# Reading an antibody interface with a Vagococcus DUF1659 protein, edit by edit

We begin with an antibody Fv of 233 residues that has no settled position on its target: the modelling cannot place it with confidence. That target is a DUF1659 domain-containing protein from Vagococcus.

Here is the starting design: VH: EVQLVQSGAEVKKPGSSVKVSCKASGGTFSKYDISWVRQAPGQGLEWMGVILVKKATADYAQKFQGRVTITADESTSTAYMELSSLRSEDTAVYYCARDPYYEYGDPRTYWGQGTLVTVSS VL: NFMLTQPHSVSESPGKTVTISCTRSSGSIDITFVQWYQQRPGSAPTTVIYTDNKRPSGVPDRFSGSIDSSSNSASLTISGLKTEDEADYYCQSEDVITFSYVFGGGTKLTVL

And here is the target: MAQTAFLSHAAEIGYTSIGKKSKQQLPNLKETVESDTMVALGNLFVKLIPKDDVKLEEVVTVKRTRHQMA

Every structure and binding outcome here is a prediction, with no measurement behind it. Residues are numbered sequentially along each chain, rather than by an antibody convention. We compare each variant with the best design so far, which we call the incumbent.

## 1. Light-chain Glu94→Phe

The predicted consequence of light-chain Glu94→Phe is greatly strengthened binding. Where we had no reliable pose, we now have one, with this CDR-L3 ring lying against Asn28 in a target loop. The gain could come from adding the ring, removing the charge, or both. This variant becomes the incumbent.

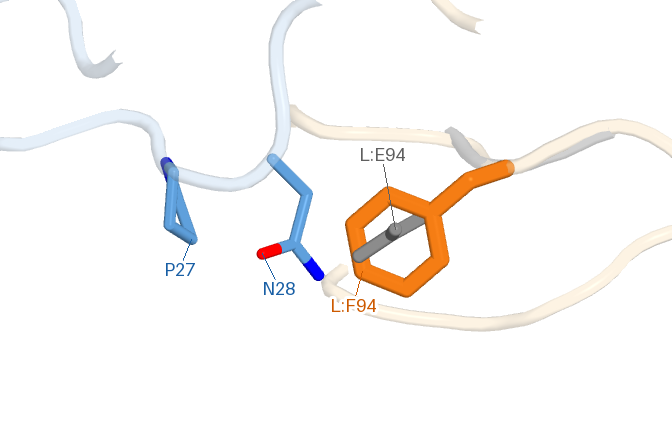
Light-chain Glu94→Phe is shown with the old side chain in gray, the new one in orange, and target Pro27 and Asn28 in blue. In every panel, a dashed line is a polar contact in that particular model; a bond that most other predictions lack is treated as absent in the text.

## 2. Heavy-chain Tyr102→Glu

For heavy-chain Tyr102→Glu, computed affinity is far lower than the incumbent's. The CDR-H3 tyrosine rests against Phe6 on a target strand, and with glutamate the Fv loses its defined position. A charged group is presumably a poor partner for that aromatic surface. We keep tyrosine.

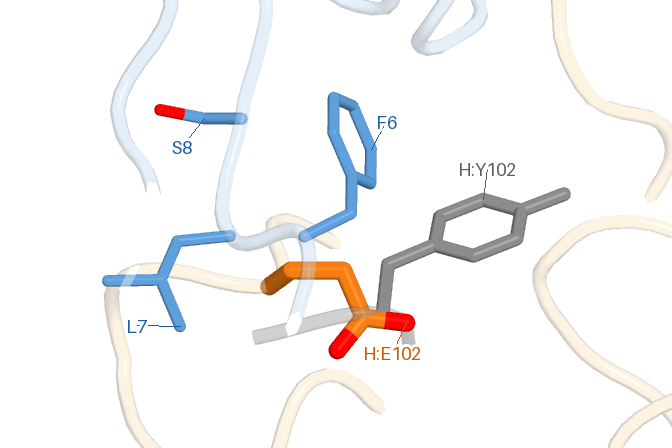
Heavy-chain Tyr102→Glu is shown beside target Phe6, Leu7 and Ser8.

## 3. Light-chain Val96→Tyr

Computationally, the binder carrying light-chain Val96→Tyr binds much less favorably than the incumbent. In CDR-L3, valine nestles against target Leu26 and Leu41, whereas tyrosine yields no dependable pose. We can infer that the space by those leucines suits a small hydrophobic side chain, and valine stays.

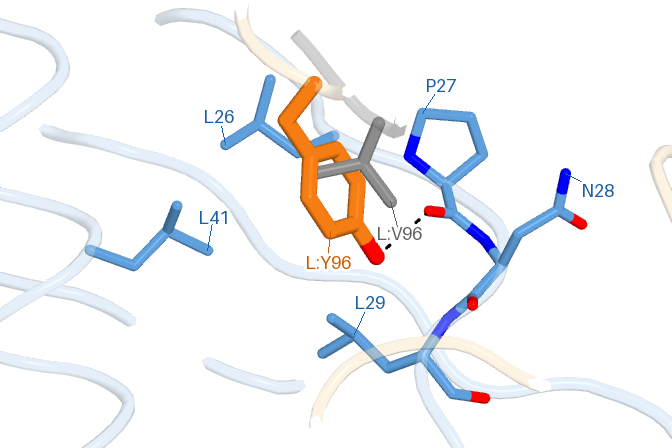
Light-chain Val96→Tyr is shown with target Leu26 through Leu29 and Leu41.

## 4. Light-chain Phe94→Ile

If we apply light-chain Phe94→Ile, binding is expected to drop sharply. Phenylalanine packs against target Asn28, but isoleucine leaves the placement uncertain, just as glutamate did. So removing the charge appears insufficient, and the flat ring itself probably matters. Phenylalanine stays.

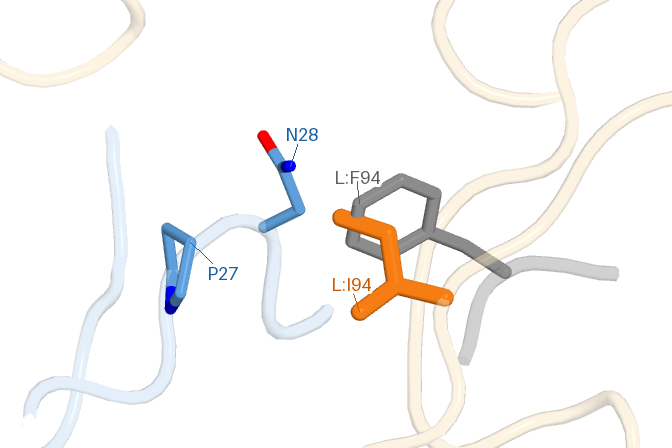
Light-chain Phe94→Ile is shown next to target Pro27 and Asn28.

## 5. Light-chain Phe33→Tyr

In our calculations, light-chain Phe33→Tyr is predicted to strengthen binding greatly. The CDR-L1 phenylalanine touches target Phe6 and Lys30. Tyrosine gives up Phe6, keeps Lys30, and forms a hydrogen bond to the backbone of target Glu31. The added hydroxyl plausibly fastens the ring to this loop, and we carry the edit forward alongside light-chain Phe94.

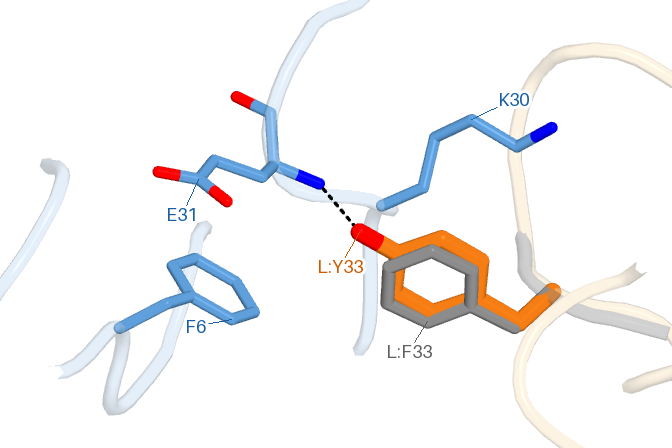
Light-chain Phe33→Tyr is shown with target Phe6, Lys30 and Glu31.

## 6. Light-chain Asp30→Trp

The edit is light-chain Asp30→Trp, and the computed verdict is strongly destabilizing for binding. This CDR-L1 aspartate only grazes target Lys30 and Val33. Tryptophan packs against both and against target Glu34, and its backbone hydrogen-bonds to Lys30. Light-chain Ile31 also picks up target Met38. These added contacts do not explain the loss, though removing a negative charge near a lysine might contribute. We keep aspartate.

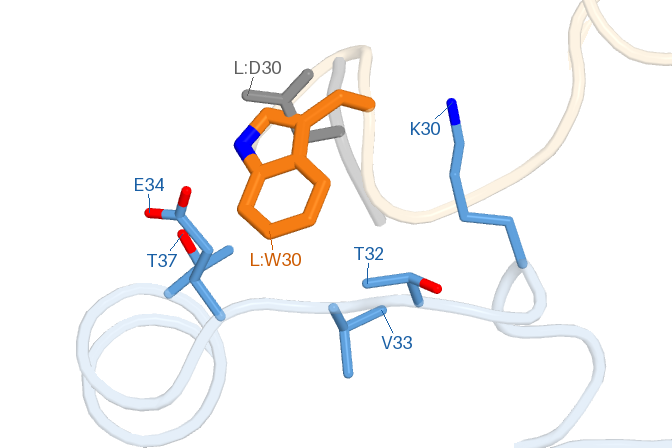
Light-chain Asp30→Trp is shown among target Lys30, Thr32, Val33, Glu34 and Thr37.

## 7. Light-chain Val96→Tyr, with light-chain Tyr33 present

On the current incumbent, the predicted consequence of light-chain Val96→Tyr is again greatly weakened binding. This time we have a pose to inspect. Tyrosine keeps target Leu26, reaches Pro27 and Leu29, and hydrogen-bonds to the backbones of Pro27 and Asn28. Light-chain Phe94 gains target Pro27, and light-chain Phe99 gains target Leu26.

But both position 96 and neighboring light-chain Ile97 lose Leu41 on the target helix. The large ring seems to trade helix packing for less valuable contacts, so we stay with valine.

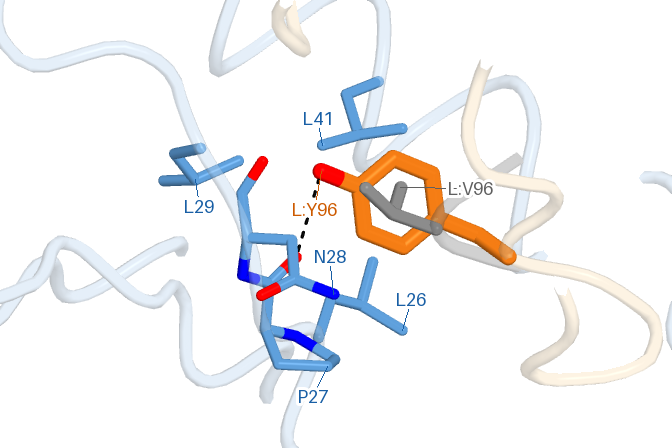
Light-chain Val96→Tyr is shown with target Leu26, Pro27, Asn28, Leu29 and Leu41.

## 8. Light-chain Ile97→Tyr

For light-chain Ile97→Tyr, modelled affinity is lower than the incumbent's. This CDR-L3 isoleucine sits on a hydrophobic helical face made of target Leu41, Leu44, Phe45 and Leu48. Tyrosine retains those partners, adding target Leu26 and a hydrogen bond to the Leu41 backbone. However, light-chain Val96 loses target Leu41, which suggests that the extra bulk disturbs the neighboring fit. Isoleucine stays.

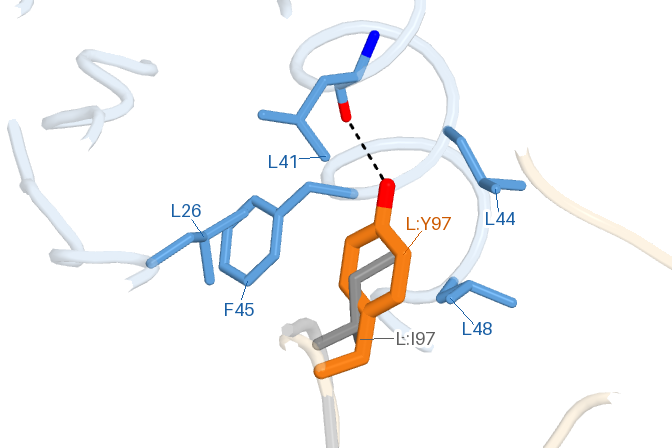
Light-chain Ile97→Tyr is shown against target Leu26, Leu41, Leu44, Phe45 and Leu48.

## 9. Heavy-chain Tyr101→Phe

Computationally, the binder carrying heavy-chain Tyr101→Phe binds comparably to the incumbent. Neither ring at this CDR-H3 position makes persistent contact with the target, so the hydroxyl alone seems to matter little. The incumbent is unchanged.

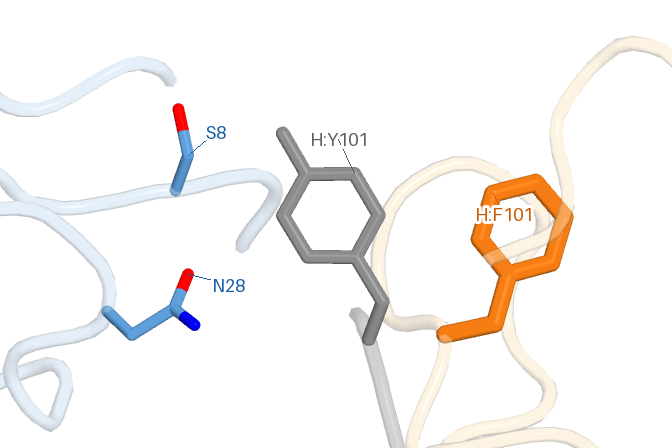
Heavy-chain Tyr101→Phe is shown with target Ser8 and Asn28.

## 10. Light-chain Val96→Ile

If we apply light-chain Val96→Ile, predicted binding goes down. Isoleucine preserves valine's contacts with target Leu26 and Leu41 and adds Pro27 and Leu29, so the contacts alone offer no explanation. Taken with tyrosine, though, the result suggests a size limit: one extra carbon costs something, and a ring costs much more. We keep valine.

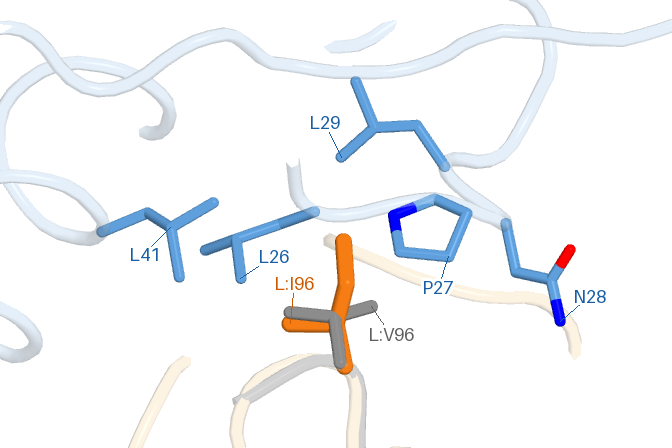
Light-chain Val96→Ile is shown beside target Leu26 through Leu29 and Leu41.

## 11. Light-chain Ile97→Ser

In our calculations, light-chain Ile97→Ser is predicted to weaken binding severely. Isoleucine covers target Leu41, Leu44, Phe45 and Leu48, while the serine variant cannot be placed reliably. Serine is probably too small and polar for this patch, where tyrosine seemed too bulky. Isoleucine remains.

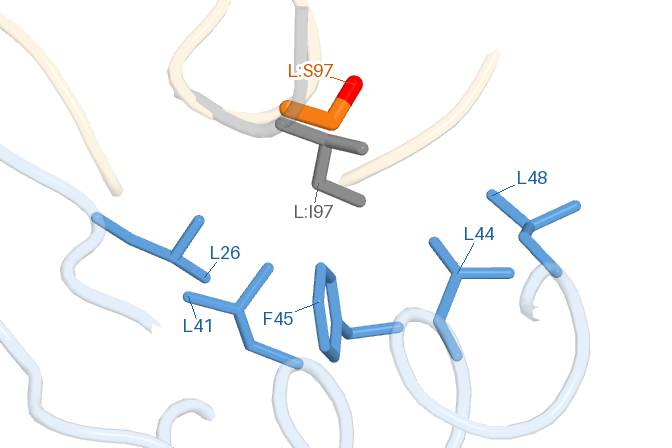
Light-chain Ile97→Ser is shown with target Leu26, Leu41, Leu44, Phe45 and Leu48.

## 12. Light-chain Ile29→Val

The edit is light-chain Ile29→Val, and the computed verdict is roughly neutral for binding. Either side chain at this CDR-L1 position merely brushes target Lys30, so trimming a carbon appears to leave the interface much as it was. We do not carry the edit forward.

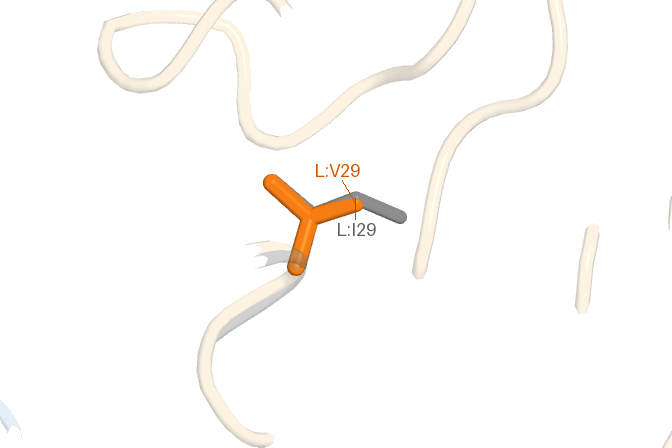
Light-chain Ile29→Val is shown with no target residue near enough to draw.

## 13. Light-chain Ile31→Glu

The predicted consequence of light-chain Ile31→Glu is far weaker binding. This CDR-L1 isoleucine leans on target Leu29, Thr37 and Leu41, and shares a backbone-to-backbone hydrogen bond with target Lys30. With glutamate, no trustworthy pose emerges. Its backbone could in principle make the same bond, so the likelier trouble is a charge against a largely nonpolar surface. We keep isoleucine.

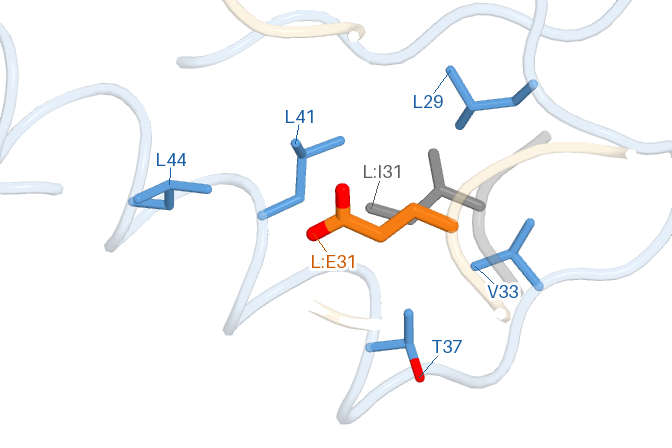
The light-chain Ile31→Glu variant is laid onto the earlier design's pose, with target Leu29, Val33, Thr37, Leu41 and Leu44.

## 14. Heavy-chain Tyr101→Asn

For heavy-chain Tyr101→Asn, computed affinity is higher than the incumbent's. Neither residue holds a lasting contact with the target, so direct contacts cannot tell us why. Since phenylalanine made little difference, a smaller polar residue may help by influencing the shape of CDR-H3, but that is conjecture. This variant becomes the incumbent.

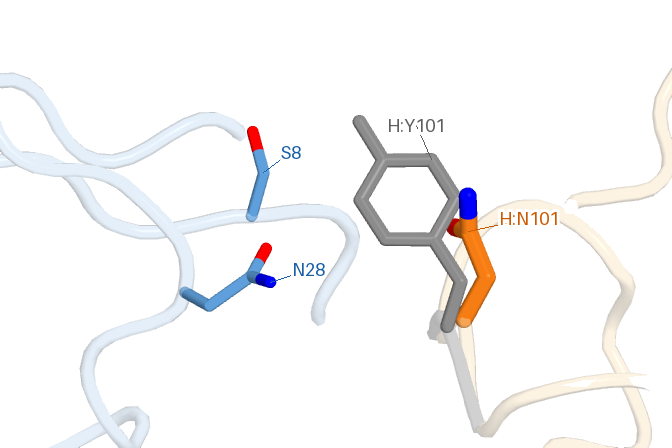
Heavy-chain Tyr101→Asn is shown with target Ser8 and Asn28.

## 15. Light-chain Thr32→Gln

Computationally, the binder carrying light-chain Thr32→Gln binds less favorably than the incumbent. Both residues only skim target Asn28, Leu29 and Lys30 from CDR-L1. The difference appears in CDR-L3, where light-chain Val96 gains target Pro27 and loses Leu41. The longer side chain may nudge that packing away from the helix, and threonine stays.

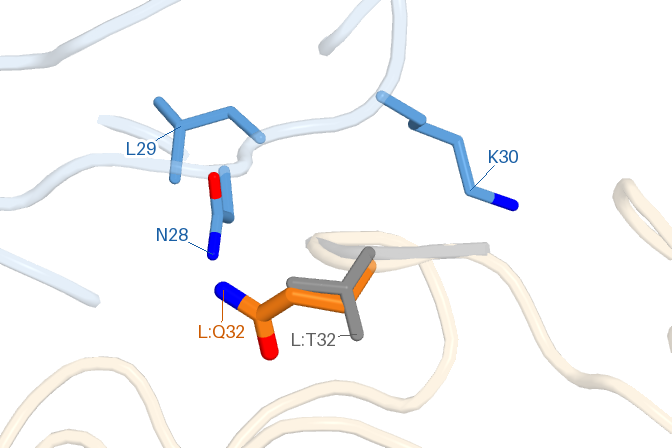
Light-chain Thr32→Gln is shown beside target Asn28, Leu29 and Lys30.

## 16. Heavy-chain Glu103→Asp

If we apply heavy-chain Glu103→Asp, binding is expected to go down. Both acids form a salt bridge from CDR-H3 to Arg64 on a target strand, and in the variant light-chain Ile31 gains contact with target Thr37. No lost contact accounts for the result, but the shorter aspartate may reach the arginine with poorer geometry. We keep glutamate.

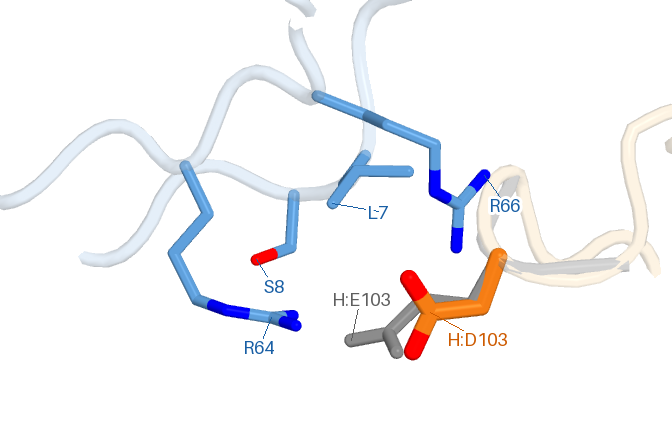
Heavy-chain Glu103→Asp is shown with target Leu7, Ser8, Arg64 and Arg66.

## 17. Light-chain Tyr33→Glu

In our calculations, light-chain Tyr33→Glu is predicted to weaken binding greatly. The packing against target Lys30 dwindles to a graze, and the hydrogen bond to the target's Glu31 backbone disappears, although light-chain Ile31 gains target Thr37. An acid near a lysine may sound attractive, yet it apparently cannot replace the ring and hydroxyl. Tyrosine stays.

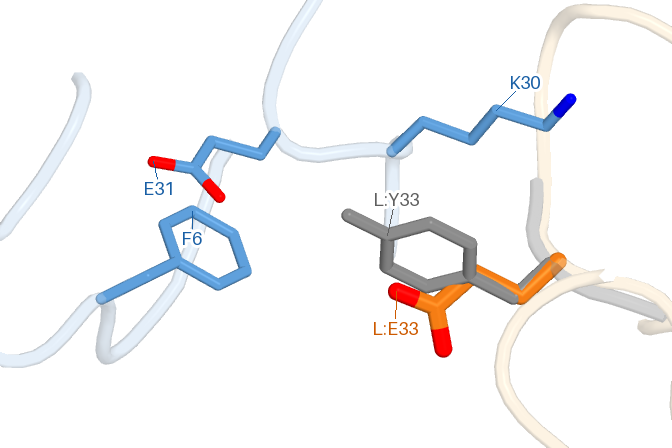
Light-chain Tyr33→Glu is shown with target Phe6, Lys30 and Glu31.

## 18. Light-chain Tyr33→His

The edit is light-chain Tyr33→His, and the computed verdict is destabilizing for binding. Histidine still lies against target Lys30, which may explain why it costs less than glutamate. Like phenylalanine, however, it lacks tyrosine's hydrogen bond to the backbone of target Glu31, perhaps because its polar atoms fall short. We keep tyrosine.

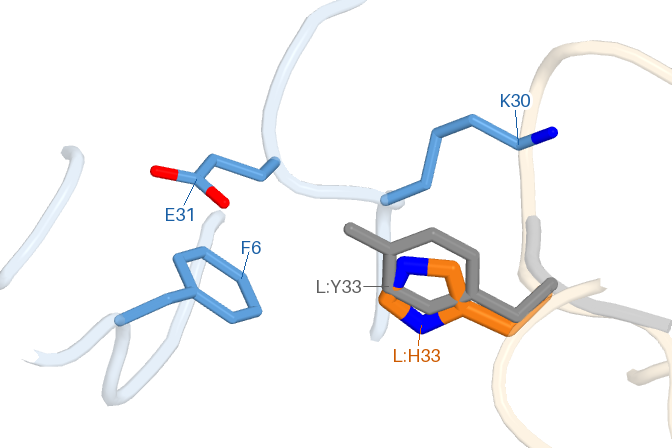
Light-chain Tyr33→His is shown beside target Phe6, Lys30 and Glu31.

## What this target wants from a binder

Our best design carries light-chain Glu94→Phe + light-chain Phe33→Tyr + heavy-chain Tyr101→Asn. It is predicted to bind far better than the start, and its modelled interface is confident.

Here is its sequence: VH: EVQLVQSGAEVKKPGSSVKVSCKASGGTFSKYDISWVRQAPGQGLEWMGVILVKKATADYAQKFQGRVTITADESTSTAYMELSSLRSEDTAVYYCARDPNYEYGDPRTYWGQGTLVTVSS VL: NFMLTQPHSVSESPGKTVTISCTRSSGSIDITYVQWYQQRPGSAPTTVIYTDNKRPSGVPDRFSGSIDSSSNSASLTISGLKTEDEADYYCQSFDVITFSYVFGGGTKLTVL

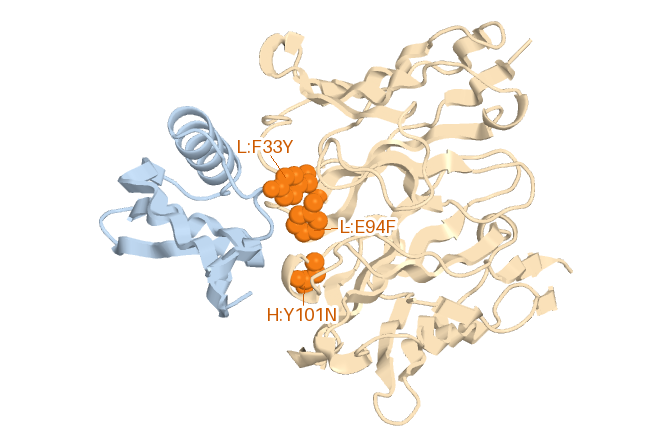
The whole final complex is shown with the target in pale blue, the binder in pale orange, and the side chains that differ from the start as orange spheres.

Around the target's hydrophobic helix, the predictions favor aliphatic side chains of closely matched size. Light-chain Ile97 covers target Leu41, Leu44, Phe45 and Leu48, while light-chain Val96 and Ile31 link target Leu41 with Leu26 and Leu29, respectively.

Along the target loop, they favor rings and well-placed polar groups: light-chain Phe94 against target Asn28, and light-chain Tyr33 against target Lys30, with its hydrogen bond to the Glu31 backbone. That lysine also makes a backbone hydrogen bond with light-chain Ile31 and a salt bridge with light-chain Asp52 in CDR-L2, while light-chain Phe99 rests on target Pro27. No variant tests Asp52 or Phe99.

At the target strands, they favor aromatic heavy-chain Tyr102 against target Phe6 and Leu7, and the longer acid, heavy-chain Glu103, opposite target Arg64. They also prefer asparagine to a ring at heavy-chain position 101, despite its lack of steady contact.

Finally, the predictions argue against putting charged or small polar residues at the packing positions, and against adding bulk at light-chain positions 30, 32, 96 and 97. Several variants gain contacts and still fare worse, so the favored course is to preserve the fit already there, especially around target Leu41.